Minibinder edits against heme oxygenase

The target was heme oxygenase from Alphaproteobacteria.

Target sequence: MTSAAAGREVAFRRCLYLGTRSEHDATEATFAPFTDDPVSRLTWFLGAQRSGLAAIFASRARDSCVLSGAVVTDLIRRLDLDLLSSGKTAAEVAPAGPLEPLAVDYLVLGSRLGTEVLRLRLFSGYPSDKIPAYFRAPALPQLWSAHCTALDAIPPGSARADQILEDVKTGFALFGQAATAQKT

Starting binder: LLDLLSDLKGSLFFFNVAFVFQELIDEKSKKKGTPISPEDQQKIFEEFVKNVVEYQKNGGDEDVFKKLFS

Structure prediction before any mutation:
Amino acid sequence: MTSAAAGREVAFRRCLYLGTRSEHDATEATFAPFTDDPVSRLTWFLGAQRSGLAAIFASRARDSCVLSGAVVTDLIRRLDLDLLSSGKTAAEVAPAGPLEPLAVDYLVLGSRLGTEVLRLRLFSGYPSDKIPAYFRAPALPQLWSAHCTALDAIPPGSARADQILEDVKTGFALFGQAATAQKT
Amino acid sequence: LLDLLSDLKGSLFFFNVAFVFQELIDEKSKKKGTPISPEDQQKIFEEFVKNVVEYQKNGGDEDVFKKLFS
Repeated sequence: MTSAAAGREVAFRRCLYLGTRSEHDATEATFAPFTDDPVSRLTWFLGAQRSGLAAIFASRARDSCVLSGAVVTDLIRRLDLDLLSSGKTAAEVAPAGPLEPLAVDYLVLGSRLGTEVLRLRLFSGYPSDKIPAYFRAPALPQLWSAHCTALDAIPPGSARADQILEDVKTGFALFGQAATAQKT
Repeated sequence: LLDLLSDLKGSLFFFNVAFVFQELIDEKSKKKGTPISPEDQQKIFEEFVKNVVEYQKNGGDEDVFKKLFS
């Protein structure tokens, strides 16, 4: 009977992707002004990313160990350098309640690969000192793969799966709040 | 995989790229019979990103990705 199970159950990471699709798409829409006009909206985008990442990381469950912890710290450091050089500051976004560690990792690591695509589209041919430090951060596909392995171990429909799914929705809302709060 | 490729046609996005990449890694690991090393994942990712950029510029031609999965 083991082979019959392959067609009836979807891995949790796929459930998570599909189940948070509306919130993901709403968040992408709040950032569309940057992708439509990168020259005028770059510092707005960087400020919103800084605010959103800081809020998500501050929202992590107390004393939790997250795979993405060093990544978030490095990204915020890079964003602070970029914002200082532009004279702009990131808005403050209040943290939410505690988020599951796997929800934090999903939100942080899940955008890194797409951000590398964005770098190539926007900054191909730029000298390194003209590319924001944020976009020069490594994408770390191996960390995303490790995160997907951890997600695959979560039973779909379990209480933990439901909590991770809700916490990812909360995290997308924090990015949306960051985009709205950030002055252009 | 079927609907993930259509997700790459739109404007820039946070998560669609990551899921398509992981499907690619999973397929290659399945064919190899062992996990893909971090070094090889990085090499595959570098080629993958170029193909995503080409796919977006060419109006969503799925043939761009079929070679990577073969």

All structures and binding effects described here were predicted by computation, not measured.

With tryptophan in place of binder Leu4, leucine for Phe13, methionine for Phe15 and arginine for Ala18, the first candidate was predicted to underperform the baseline, the starting binder. In the second helix, Met15 lost the phenyl ring's packing against target Tyr106, Leu107, Gly110 and Phe172. Arg18 added hydrogen bonds, but may have been too bulky beside target Gly110.

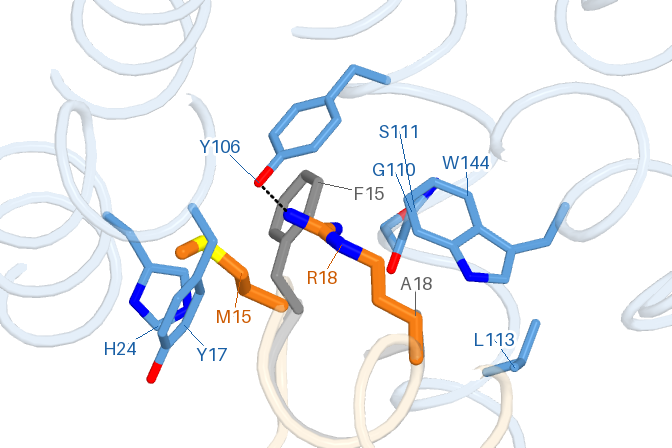
Methionine at 15 and arginine at 18 near target His24, Tyr106 and Trp144, with old side chains gray, new ones orange and target residues blue. Dashes in these pictures mark polar contacts in a single prediction; the text follows the consensus of the predictions, so the two can differ.

Glutamine in place of Asn16, tryptophan for Ala18, phenylalanine for Glu23 and isoleucine for Val52 pushed predicted binding downward. Trp18 reached more of the target, but neighboring Val17 lost target Gly114 and Val117, suggesting that the large ring displaced the helix.

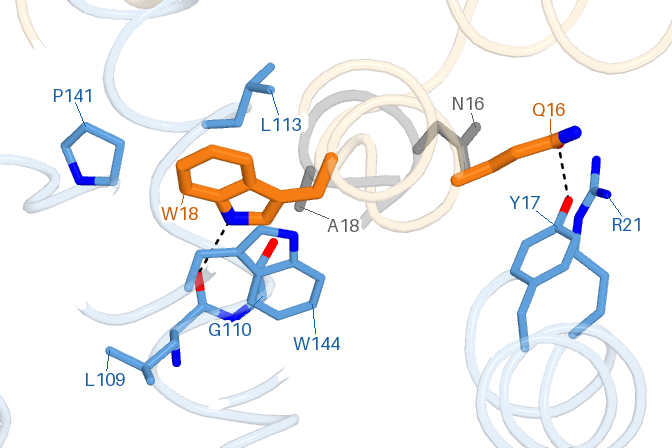
Tryptophan at 18 and glutamine at 16 with target Tyr17, Gly110 and Trp144.

For glutamate in place of Asp7, methionine for Phe13, alanine for Val49 and asparagine for Lys57, predicted affinity read flat. Glu7 preserved the first helix's bonds to target Tyr17 and Arg21, and loop position 13 still bound target Glu28 through its backbone. Ala49 shed most of valine's packing at no evident cost.

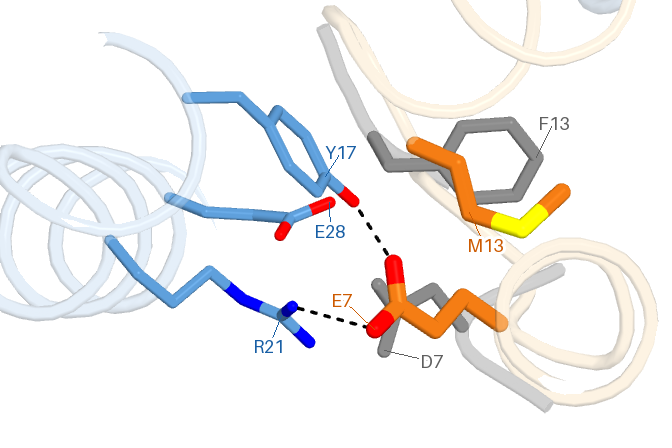
Methionine at 13 and glutamate at 7 with target Tyr17, Arg21 and Glu28.

Relative to the baseline, methionine in place of Phe14, proline for Asp26, asparagine for Pro38 and isoleucine for Gln56 probably bound worse in the model. Position 14 traded target Phe31 for Ser111 and Glu28. Pro26 lost the salt bridge to target Arg13, and Ile56 could not hydrogen-bond to target Arg121; either loss may have mattered.

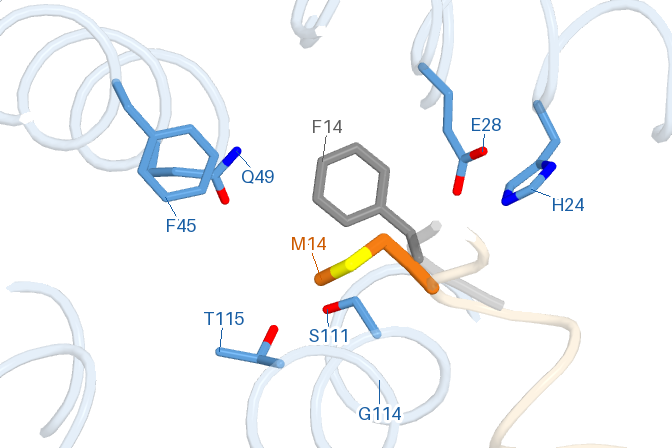
Methionine at 14 among target His24, Glu28 and Ser111.

With tryptophan in place of Phe19, the binder matched the baseline in prediction. This second-helix ring still lay against target Arg13, Tyr17, Tyr106 and Trp144. It added a hydrogen bond to Tyr106, while binder Asp3 lost its salt bridge to target Arg14.

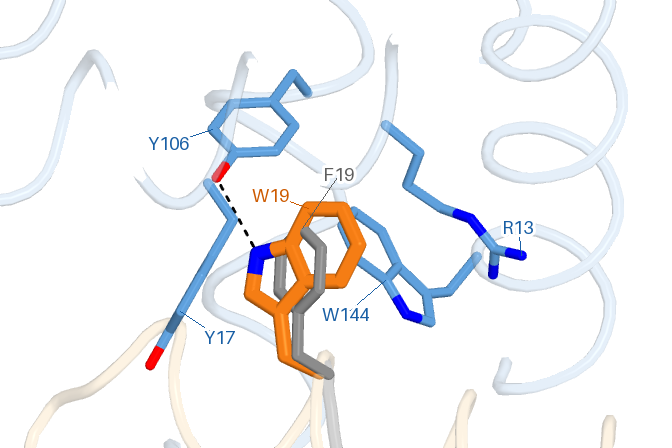
Tryptophan at 19 with target Arg13, Tyr17, Tyr106 and Trp144.

Methionine in place of Phe19 left predicted binding essentially unmoved. The flexible chain kept the ring's partners except target Tyr106, and binder Glu23 gained a salt bridge to target Arg13. An aromatic ring seemed optional here.

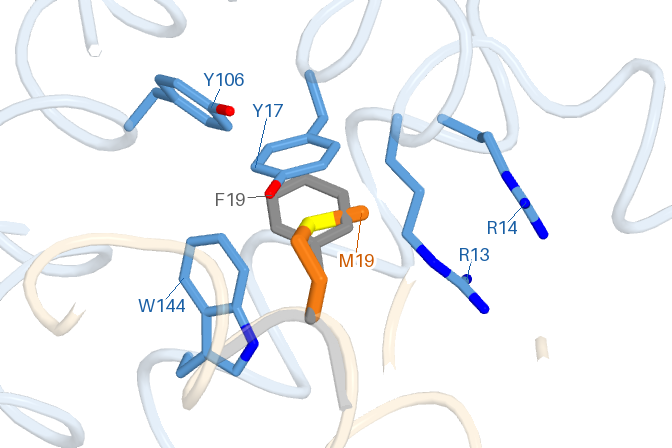
Methionine at 19 near target Arg13, Tyr17 and Trp144.

For leucine in place of both Phe14 and Phe19, alanine for Val17 and arginine for Glu23, computed affinity came out level. Ala17 gave up target Gly114 and Val117, but Leu14 picked up both, perhaps compensating. Leu19 retained only target Arg13 and Tyr17.

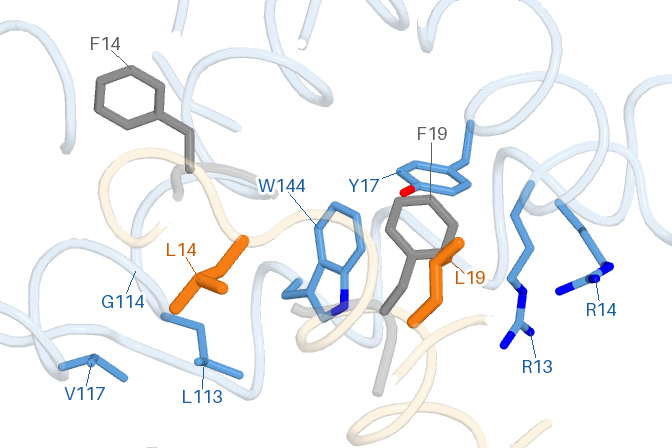
Leucines at 14 and 19 with target Arg13, Tyr17, Gly114 and Val117.

Against the baseline, tryptophan in place of both Asp3 and Gln22, glutamate for Asp7 and valine for Asn16 was expected to bind worse. Trp3 lost the salt bridge to target Arg14, while Val16 and Trp22 kept only packing where amides had hydrogen-bonded to target Tyr17 and Ser145. Hydrophobic bulk may have been a poor exchange for these polar links.

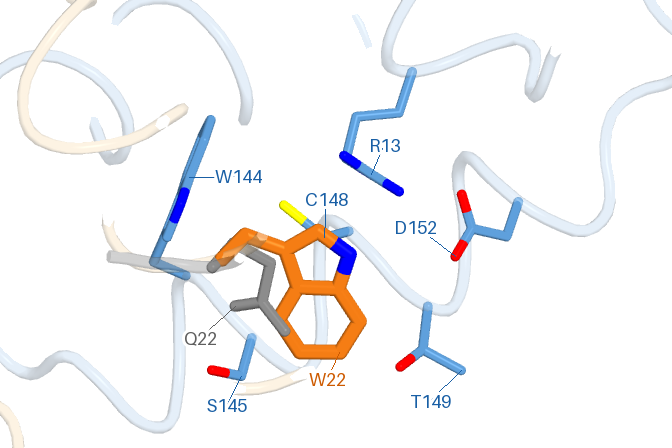
Tryptophan at 22 near target Arg13, Ser145 and Cys148.

With tyrosine in place of both Phe14 and Ile25, serine for Phe15 and leucine for Ala18, the binder fell far below the baseline in prediction. Ser15 reached only target Tyr106, and Tyr14 moved from target Phe31 to His24 and Phe172, which Phe15 had covered. Serine was plausibly too short for that pocket, though Leu18 also added bulk beside target Gly110.

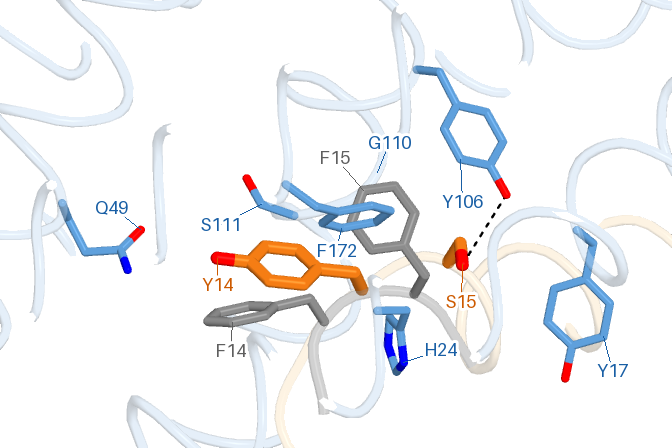
Tyrosine at 14 and serine at 15 with target His24, Tyr106 and Phe172.

Phenylalanine in place of Leu4 moved predicted binding neither way. The first-helix ring kept target Tyr17 and added Arg14, but binder Asp3 lost its salt bridge to that arginine, possibly cancelling any gain.

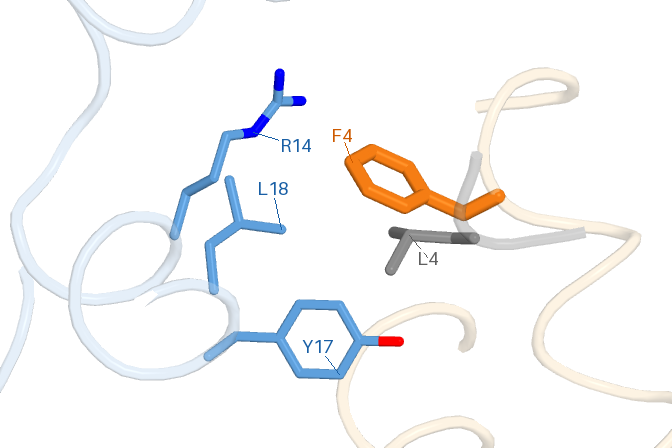
Phenylalanine at 4 beside target Arg14, Tyr17 and Leu18.

For tyrosine in place of Phe19, predicted affinity went up, and this candidate became the baseline. The ring left target Tyr106 and Trp144 and packed against Arg13, Arg14 and Tyr17, a polar patch that may suit its hydroxyl. Binder Glu23 paired with target Arg13, but it had also done so in candidates that brought no gain, so the contacts did not fully explain the result.

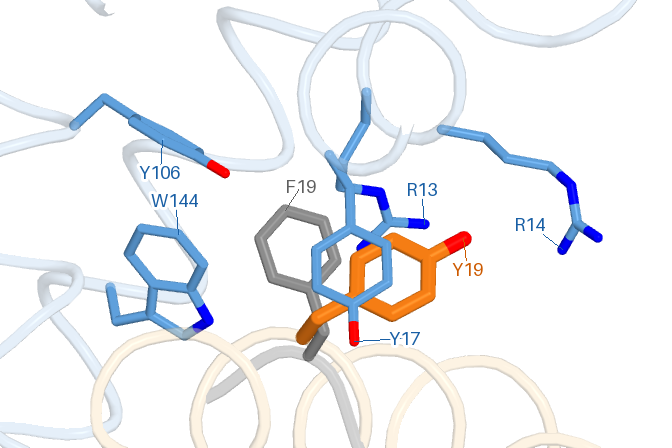
Tyrosine at 19 with target Arg13, Arg14, Tyr17, Tyr106 and Trp144.

Relative to this baseline, lysine in place of Leu12, asparagine for both Phe14 and Val17, and methionine for Gln42 probably bound worse in the model. Phe14 had by now settled against target Glu28, Phe45 and Leu118; Asn14 kept only a backbone bond to Glu28. Asn17 lost target Leu113 and Val117. Small amides seemed ill suited to this largely hydrophobic surface.

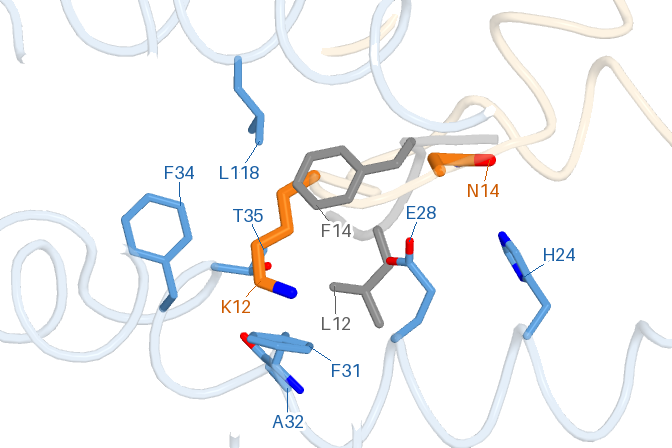
Lysine at 12 and asparagine at 14 near target Glu28, Thr35 and Leu118, with the old binder laid onto the new pose.

With serine in place of Phe13, glutamine for Phe15, alanine for Val49 and lysine for Glu62, the binder was predicted to outperform the baseline, and all four edits were carried forward. Gln15 kept target His24, Tyr106, Gly110 and Phe172 and added a hydrogen bond to the Tyr106 backbone. It may have combined reach and polarity as methionine and serine could not, although no candidate isolated it. Ser13 kept the backbone bond to target Glu28, Ala49 made only glancing contact, and Lys62 made none that lasted.

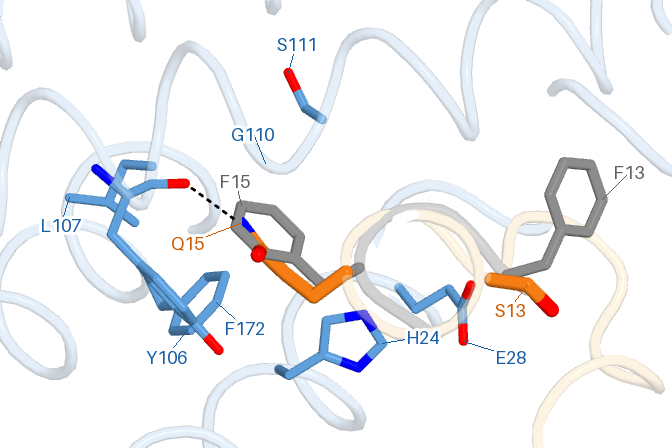
Glutamine at 15 and serine at 13 with target His24, Glu28, Tyr106 and Phe172.

Asparagine in place of both Asp7 and Phe14, alanine for Ser11 and threonine for binder Phe45 drove predicted binding down. Asn7 kept hydrogen bonds but lacked the charge to pair with target Arg21, and Ala11 lost the hydrogen bond to target Thr35. Asn14 packed only against target Ser111, and Thr45, in the third helix, lost target Leu113, Glu116 and Ala139. Any of these losses could have contributed.

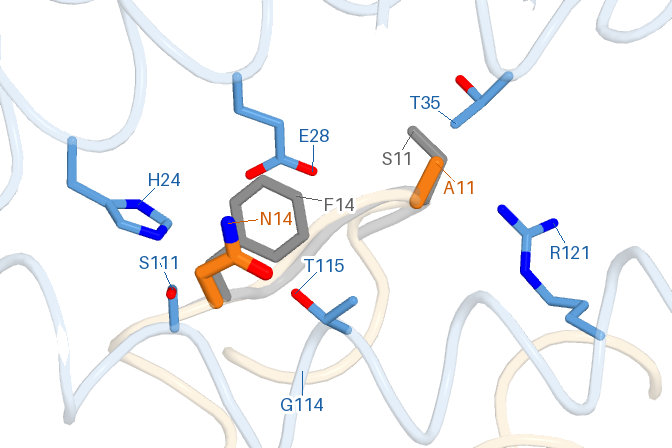
Asparagine at 14 and alanine at 11 near target Glu28, Thr35 and Ser111.

For tryptophan in place of Leu4, serine for Asp7, leucine for Phe14 and histidine for Phe21, computed affinity dropped. Ser7 lost the bonds to target Tyr17 and Arg21, Leu14 lost target Phe45 and Leu118, and His21 lost target Pro141. Leucine at 14 had been tolerated earlier, so the other edits may have weighed more.

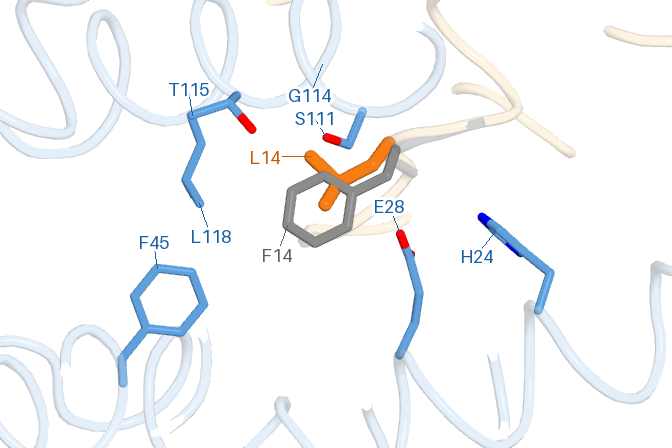
Leucine at 14 among target Ser111, Gly114, Thr115 and Leu118.

Compared with the baseline, valine in place of Ala18, phenylalanine for both Gln22 and Glu23, and glutamine for Lys50 was expected to bind worse. Val18 lost the backbone hydrogen bond to target Trp144, Phe22 the bond to target Ser145, and Phe23 the salt bridge to target Arg13. Extra bulk again seemed a poor substitute for polar contacts.

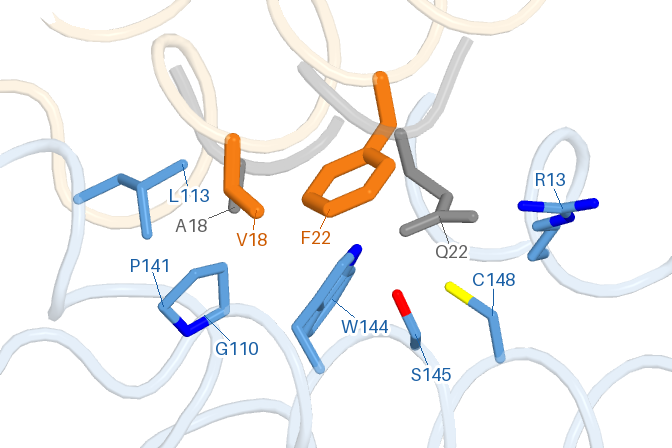
Phenylalanine at 22 and valine at 18 with target Gly110, Trp144 and Ser145.

The best design overall came from the thirteenth candidate and carried Ser13, Gln15, Tyr19, Ala49 and Lys62. It was predicted to bind better than the start, with a confidently modelled interface.

Final binder: LLDLLSDLKGSLSFQNVAYVFQELIDEKSKKKGTPISPEDQQKIFEEFAKNVVEYQKNGGDKDVFKKLFS

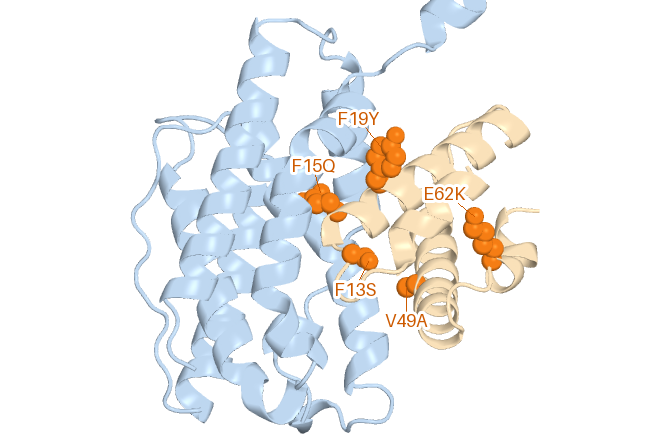
The whole final complex, with the target pale blue, the binder pale orange and side chains that differ from the start as orange spheres.

The predictions favored an interface centered on the binder's second helix: glutamine at 15 reaching the backbone of target Tyr106, a small alanine at 18 against target Gly110 and Trp144, and tyrosine at 19 beside target Arg13, Arg14 and Tyr17. Tyrosine was the only edit shown to help on its own. Hydrophobic side chains at binder 14, 17, 21 and 45 suited the target surface around Leu113, Val117, Leu118 and Pro141. Around these, the predictions favored an acid at binder 7 for target Arg21, and hydrogen-bonding side chains at 22 and 56 for target Ser145 and Arg121. Binder positions 13 and 49 tolerated small residues. The changes to avoid, all inferred from combined edits, were anything larger than alanine at 18, serine at 15, asparagine at 14, aromatic rings at 22 or 23, and loss of the charge at 7.